The target was a peptidase S24/S26A/S26B/S26C domain-containing protein from Gammaproteobacteria.

Target sequence: MNRDNVNKIDLNQLLIKHPYATYILRVSGESMKDGRINDGNIIIVDSAKEPTHGDIVVAAINGEFTVKKLQLHPRLALIPMNPDYNHIYLDSLGDIDNNIIFGVVTHSIEKIS

Starting minibinder sequence: MSRRRRRRSLLEEIVRDGDGVRSIQFADPERGVSGEVVRQPDGTFVVRVRRPDEPEEVRTLRNAQELVAFRRALAAELEAAQ

A model of the two together, with the target as the first chain:
């Protein structure tokens, strides 16, 4: 019984702290590739985690999801981790704390082969 | 002038970037709830939610803000079911 379980890794226990609030997303786009989130990657998103400065977040902007780094200072912004893309300044969008942040990215998983 | 157009409005930046969530999967084994969200070619999202002893719920959401609202409603449902 326990010998079979000793050699198995439970990825849910390793990766997921809040199962009731955790979502597995497949992403697309190039704006995050310097942050090692590439087109087609799978990301694990924890919606129970409070977003803080420097977190990578999934946010709803103009009807679309985007995956960016959260900057709280000097200005509230979503920062792409690809220098070819522009910052998105949230302090010009009005009430940004309501329905913008889907959750905090805790892991990025890429299929190598 | 062309450099200014390459760094255009917030909407143009998001659309041109092509960033997006293509699909979402979720599961709460303790409550027996699972499902997925799949982005459609027209930019909407089809949500499927499976709950114990109930028919599969299927909804179409119009945009990412509706997905954030859906997530919040689902989290509240799951927390209340503890």

All structures and outcomes described here were predicted by computer, and none was tested experimentally.

Predicted binding fell sharply with tyrosine in place of the binder's Leu67, compared with the starting design, which served as the reference. The leucine, in the binder's second helix, had rested against the target's Phe65. With tyrosine, the binder could not be placed reliably. A larger, rigid ring tipped with a hydroxyl may have fitted poorly into this hydrophobic spot.

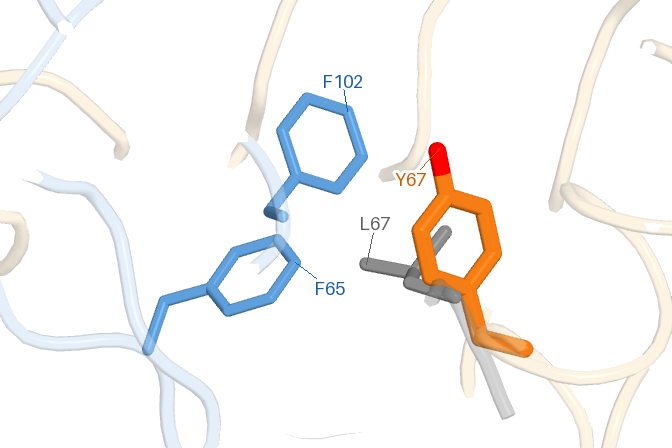
Tyrosine in place of Leu67, overlaid on the earlier pose near target Phe65 and Phe102, with the old side chain gray, the new one orange and target residues blue. Here and below, any dashes link polar atoms that lie close in one sampled model; the text counts only contacts that most of the models share.

The binder with leucine in place of Arg7 was predicted to underperform the reference. This arginine in the first helix had made no consistent contact with the target, yet the mutation left the binding arrangement uncertain. The contacts did not explain the loss.

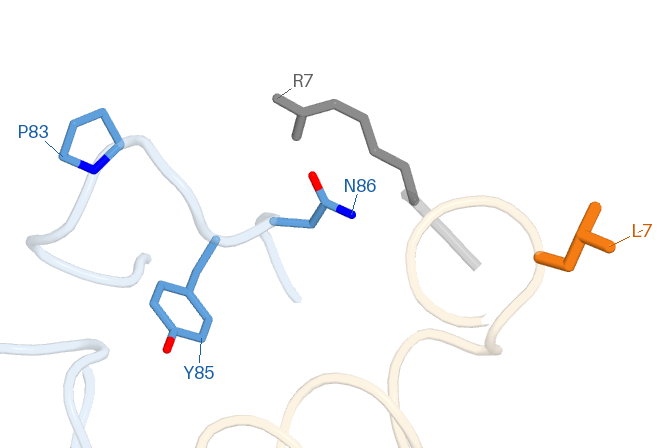
Leucine in place of Arg7, overlaid on the earlier pose near target Pro83, Tyr85 and Asn86.

With isoleucine in place of Asp17 and arginine in place of Ala64, expected binding stayed about flat. The binder, however, sat differently. Position 17, in the first helix, left the target's Tyr85 for a hydrophobic patch of Leu25, Val27, Val58, Phe65 and Val67, and formed backbone hydrogen bonds with Arg26 and Ser28.

Ala64, in the second helix, had nestled against the target's Ala60, Glu64 and Phe65. The arginine instead formed a salt bridge with the target's Glu50, hydrogen-bonded to Asn98 and the Ser47 backbone, and lay against Phe102. Both new side chains found chemically suitable partners, but with no net gain, and neither was kept.

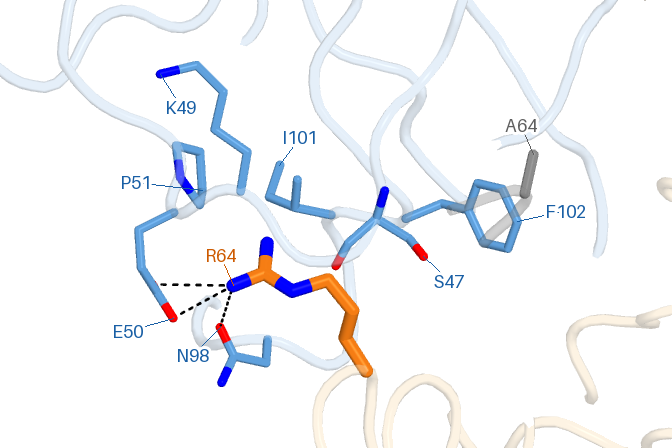
Arginine in place of Ala64 near target Ser47, Glu50, Asn98 and Phe102, with the old binder overlaid on the new pose.

The effect of valine in place of the binder's Leu10 was a reduction in computed binding. From the first helix, the leucine had reached the target's Ile88 and Leu93. Valine yielded no dependable model of the complex. It is shorter and less favorable in helices, so either lost reach or a weaker helix could have been responsible.

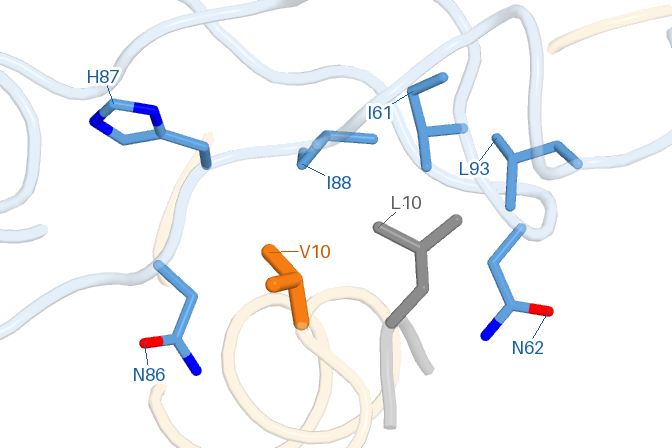
Valine in place of Leu10, with target Ile61, Ile88 and Leu93 among the residues drawn.

When aspartate was modeled in place of the binder's Arg31, the complex was destabilized. The arginine, in a loop, had only grazed the target's Tyr20, and the aspartate had no lasting partner on the target. So small a change in contact explained little, although the reversal of charge may have mattered.

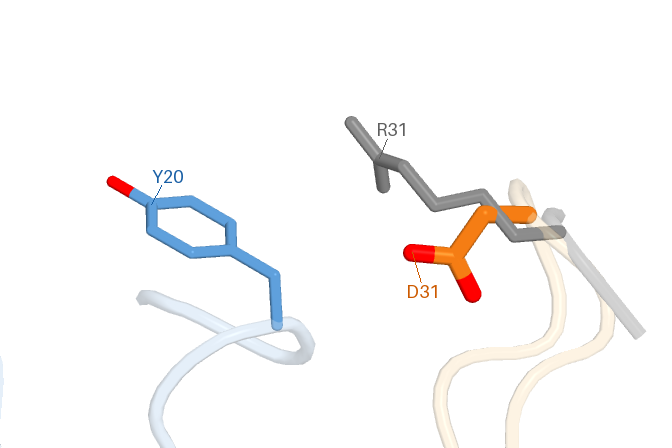
Aspartate in place of Arg31, shown with target Tyr20.

With histidine in place of Glu13 and phenylalanine in place of Ser23, the design was predicted to bind less well than the reference. Glu13, in the binder's first helix, had touched the target's Asn86. Ser23, in its first strand, had paired backbone to backbone with the target's Arg26, as neighboring strands do in a β-sheet. No trustworthy arrangement emerged for the double mutant, and the loss could not be assigned to either mutation.

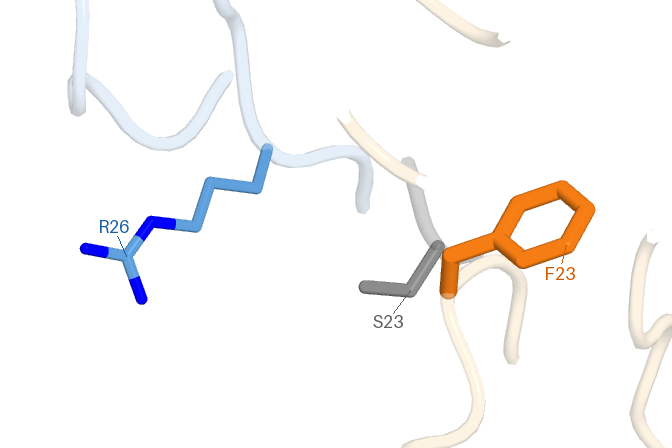
Phenylalanine in place of Ser23, shown with target Arg26.

Modeled binding declined after phenylalanine was put in place of Leu10 and glutamine in place of Val68. Position 10 exchanged the target's hydrophobic Ile88 and Leu93 for the polar Asn86. Val68, in the second helix, had met the target's Phe65, Asn99 and Phe102, of which glutamine retained only Phe102.

Elsewhere, the binder's Phe45 gained contact with the target's Phe65, but its Asp19 and Arg71 lost hydrogen bonds to the backbones of the target's Glu30 and Phe102, respectively. Both mutated positions had given up hydrophobic packing, so either could have contributed.

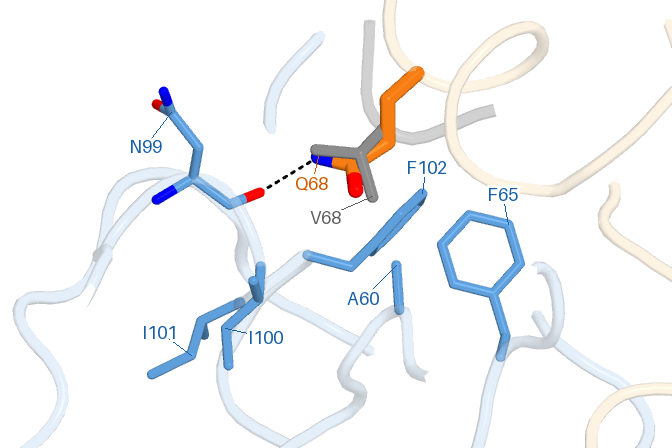
Glutamine in place of Val68, near target Phe65, Asn99 and Phe102.

The binder with asparagine in place of Ile14 was predicted to outbind the reference. The isoleucine, in the first helix, had packed against the target's Ile61 and Ile88. Asparagine only brushed those residues, along with Glu64 and Thr66. A smaller, polar side chain may have suited this partly polar surface, but the lighter contacts gave no clear reason for the gain. This design became the reference.

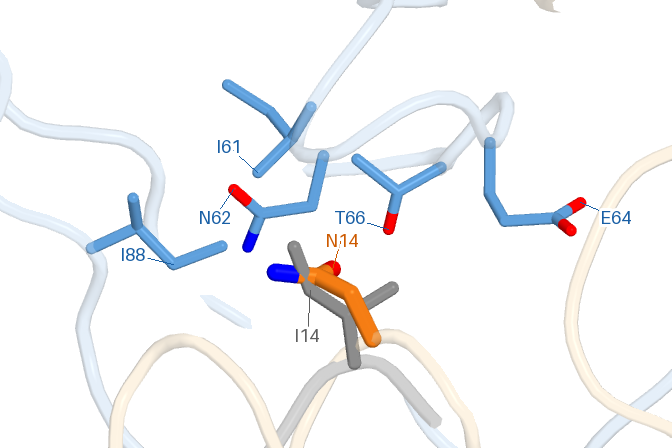
Asparagine in place of Ile14, near target Ile61, Glu64, Thr66 and Ile88.

With leucine in place of the binder's Asp19, expected binding went down. The aspartate, in the loop before the first strand, had hydrogen-bonded to the target's Tyr85 and to the backbone of Glu30. Leucine instead lay against the target's Val27, Ser28, Gly29, Met32 and Val67, with a backbone hydrogen bond to Ser31.

The binder's Gly18 and Gly20 also lost their backbone hydrogen bonds to the target's Ser28. In this setting, the new hydrophobic packing apparently did not repay the loss of polar contacts and the disturbance at the end of the strand.

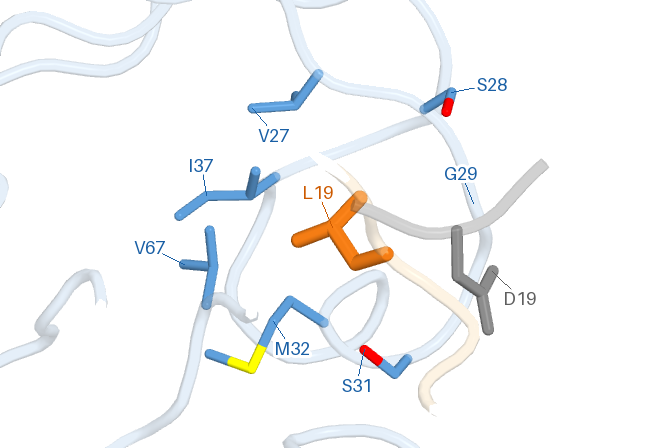
Leucine in place of Asp19, near target Val27, Ser28, Ser31, Met32 and Val67.

Judged against the reference, the predicted effect of methionine in place of the binder's Ile24 was weaker binding. From the first strand, the isoleucine had contacted the target's Tyr23, Leu25, Phe65 and Phe102. Methionine kept the others but lost Tyr23. The binder's Asp19 also shifted, leaving the target's Gly29 and Glu30 for hydrogen bonds with Ser31 and Thr66 and a salt bridge with Lys68. Isoleucine branches near the backbone and favors strands, so it may have held this segment better than flexible methionine.

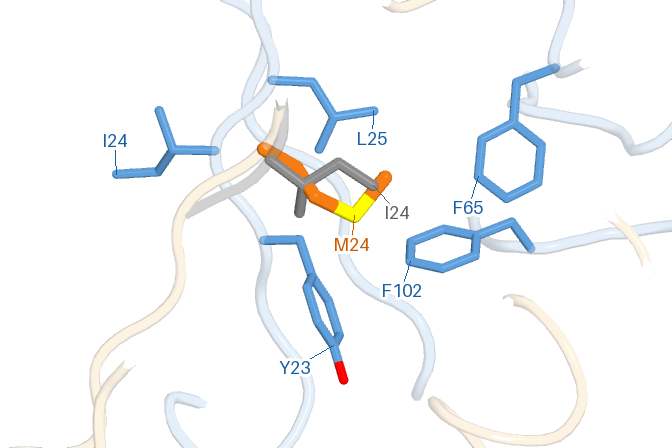
Methionine in place of Ile24, near target Tyr23, Leu25, Phe65 and Phe102.

When glutamine was modeled in place of Asp17 and leucine in place of Arg71, the complex was stabilized. Position 17 had no persistent target contact before or after. Arg71, in the second helix, had lain against the target's Tyr23, Ser47 and Phe102, hydrogen-bonding to Ser47 and the Phe102 backbone. Leucine gave up those bonds but stayed against both aromatic residues, and its backbone hydrogen-bonded to Tyr23.

The binder's Asp28 now reached the target's Pro19, its Phe45 reached Phe65, and its Arg72 hydrogen-bonded to the Ile101 backbone, while its Ile24 left Phe102. A nonpolar side chain plausibly suited the aromatic surroundings of position 71, though neither mutation was tested alone. Both were carried into the new reference.

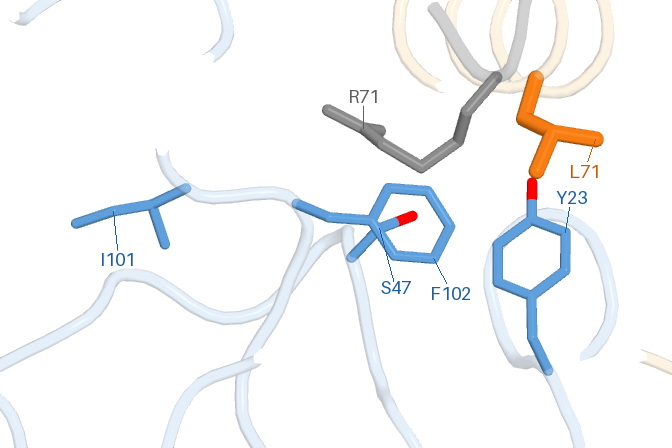
Leucine in place of Arg71, near target Tyr23, Ser47, Ile101 and Phe102.

With histidine in place of Ala64 and tyrosine in place of Ala69, the design fell far below the reference in predicted binding. Both positions lay in the binder's second helix. Ala64 had sat close to the target's Ala60, Glu64 and Phe65, with a backbone hydrogen bond to Gly63, whereas Ala69 had only skimmed Asn99. The mutant had no reliable placement on the target. Crowding at position 64 was a plausible cause, but the tyrosine could not be excluded.

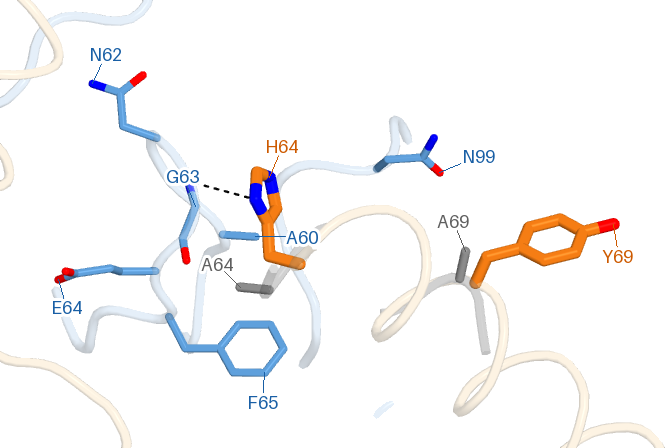
Histidine in place of Ala64 and tyrosine in place of Ala69, near target Ala60, Gly63, Glu64, Phe65 and Asn99.

Computed binding was essentially unchanged with glycine in place of Ser23 and alanine in place of Val68. Glycine preserved the backbone pairing with the target's Arg26, an interaction that needs no side chain. Alanine still touched the target's Phe65 and Phe102, though not Asn99, and the binder's Phe45 lost contact with Phe65. The smaller residues seemed to preserve the main interactions, but offered no advantage and were not kept.

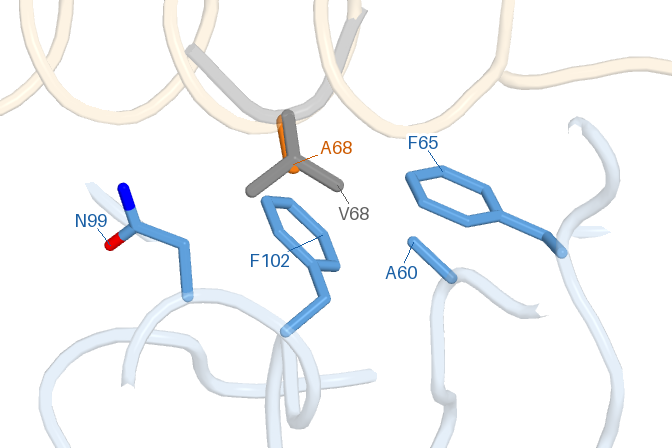
Alanine in place of Val68, near target Ala60, Phe65, Asn99 and Phe102.

The binder with glutamine in place of Val21 and threonine in place of Glu79 was predicted to underperform the reference by a wide margin. Val21, in the first strand, had packed against the target's Leu25 and Phe65. Glu79, late in the second helix, had touched and hydrogen-bonded to the target's Tyr20. The mutant's position on the target was left unresolved. A polar amide would be a poor match for that hydrophobic patch, and threonine has less reach than glutamate, so either mutation might have been costly.

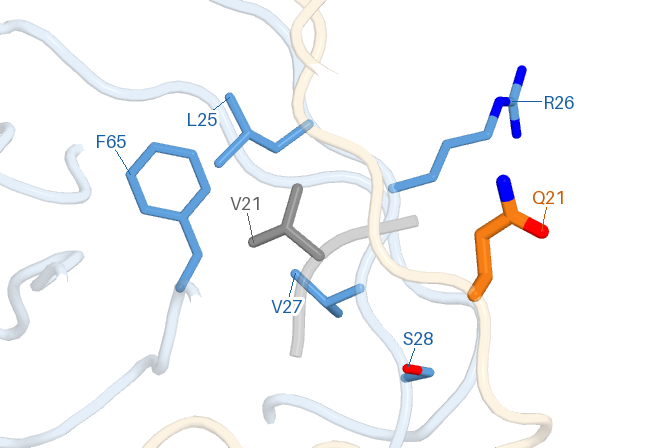
Glutamine in place of Val21, overlaid on the earlier pose near target Leu25, Val27 and Phe65.

With glutamate in place of Ala64 and glycine in place of Glu79, expected binding dropped steeply. The new glutamate remained near the target's Ala60 and Gly63, but lost contact with its Glu64 and Phe65 and no longer paired backbone to backbone with Gly63. Glycine lost the hydrogen bond to the target's Tyr20 and scarcely reached it.

The binder's Asn14, Asn63 and Ala75 also came away from the target's Ile88, Gly63 and Tyr20, respectively. Both ends of the second helix thus appeared to loosen. Repulsion from the target's Glu64 and the added flexibility of glycine were possible causes that this design could not separate.

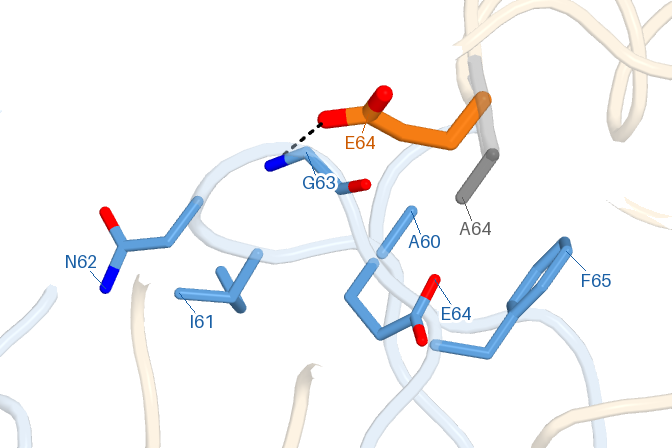
Glutamate in place of Ala64, near target Ala60, Gly63, Glu64 and Phe65.

The modeled effect of tyrosine in place of the binder's Leu78 was about neutral. The leucine, in the second helix, had leaned on the target's Tyr20, while the tyrosine made no stable contact. Elsewhere, the binder's Arg22 gained a salt bridge with the target's Asp39. Either these changes offset each other or the leucine's contact mattered little. The reference stayed as it was.

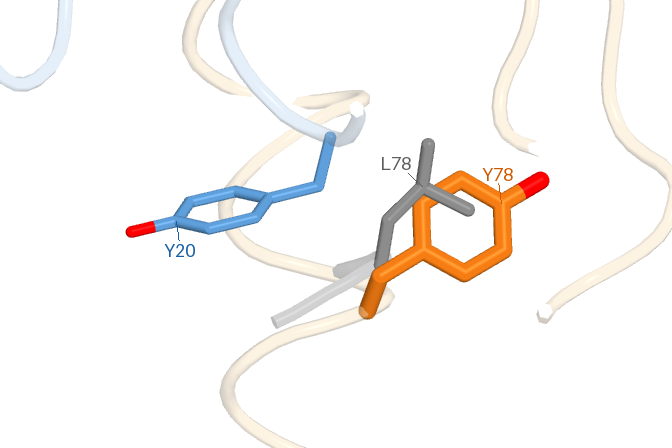
Tyrosine in place of Leu78, shown with target Tyr20.

When leucine was modeled in place of Asp19 and glutamate in place of Arg22, the complex was stabilized. In this reference, Asp19 had made only glancing contacts, including the target's Ser28 to Ser31, Phe65 and Tyr85. Leucine settled against the target's Val27, Phe65, Thr66 and Val67. In the first strand, Glu22 preserved the backbone pairing with the target's Arg26 and the contact with Ser28, and added a hydrogen bond to Ser28.

The same leucine had lowered predicted binding earlier. This time it displaced an aspartate that lacked steady hydrogen bonds to the target, and the binder's Gly20 stayed paired with Ser28. The different outcome could have come from Glu22, from the intervening mutations at 17 and 71, or from both. The leucine and the glutamate were both kept.

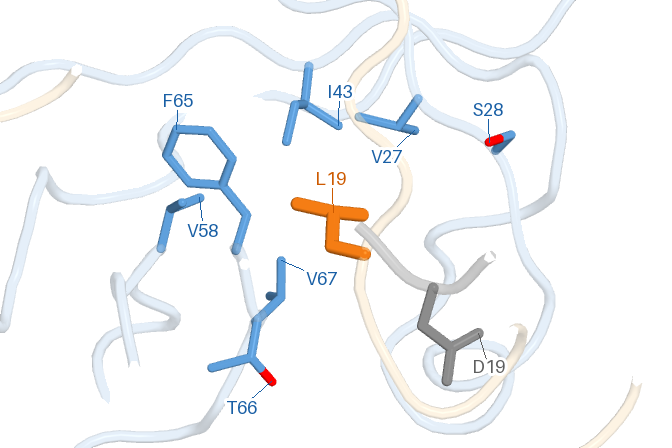
Leucine in place of Asp19, near target Val27, Phe65, Thr66 and Val67.

That design was the best overall, with a confidently modeled interface and far better predicted binding than the start. It carried asparagine in place of Ile14, glutamine in place of Asp17, leucine in place of Asp19, glutamate in place of Arg22 and leucine in place of Arg71.

Final sequence: MSRRRRRRSLLEENVRQGLGVESIQFADPERGVSGEVVRQPDGTFVVRVRRPDEPEEVRTLRNAQELVAFLRALAAELEAAQ

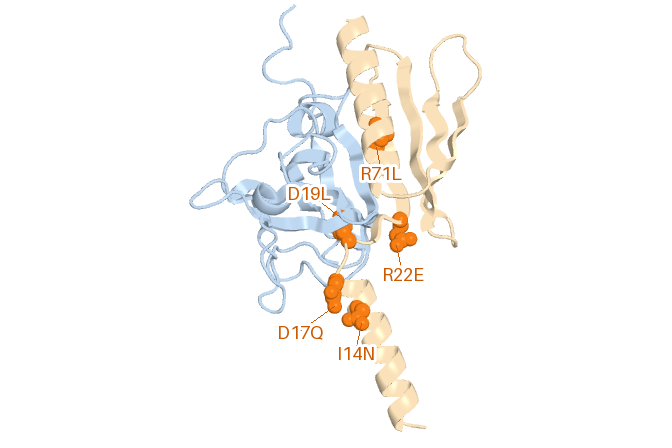
The whole final complex, with the target pale blue, the binder pale orange and the side chains that differ from the start as orange spheres.

The predictions favored a binder whose first strand, from Gly20 to Gln25, paired with the target's backbone at Ser28, Arg26 and Ile24. Branched hydrophobic residues suited the binder's positions 21 and 24, which covered the target's Leu25 and its neighbors Phe65 and Tyr23. Serine or glycine served at 23. Leucine at 19 was favored alongside Glu22, Gln17 and Leu71, but not in the earlier design that lacked them. In the first helix, asparagine was preferred to isoleucine at 14, for reasons the contacts left unclear.

Along the second helix, the predictions favored compact, nonpolar side chains facing the target's Phe65, Phe102 and Tyr23: alanine at 64, leucine at 67, valine or alanine at 68, and leucine at 71. The binder's Arg72 supplied hydrogen bonds to the target's backbone around Ile101, and its Glu79 lay against Tyr20 in the best design.

The clearest single mutation to avoid was tyrosine at 67, followed by methionine at 24, valine at 10, leucine at 7 and aspartate at 31. Larger residues at 64, glutamine at 21 and replacements for Glu79 also called for caution, although each was tested only in a pair. Those pairs brought large predicted losses, except for the one with arginine at 64, which held level in a different pose.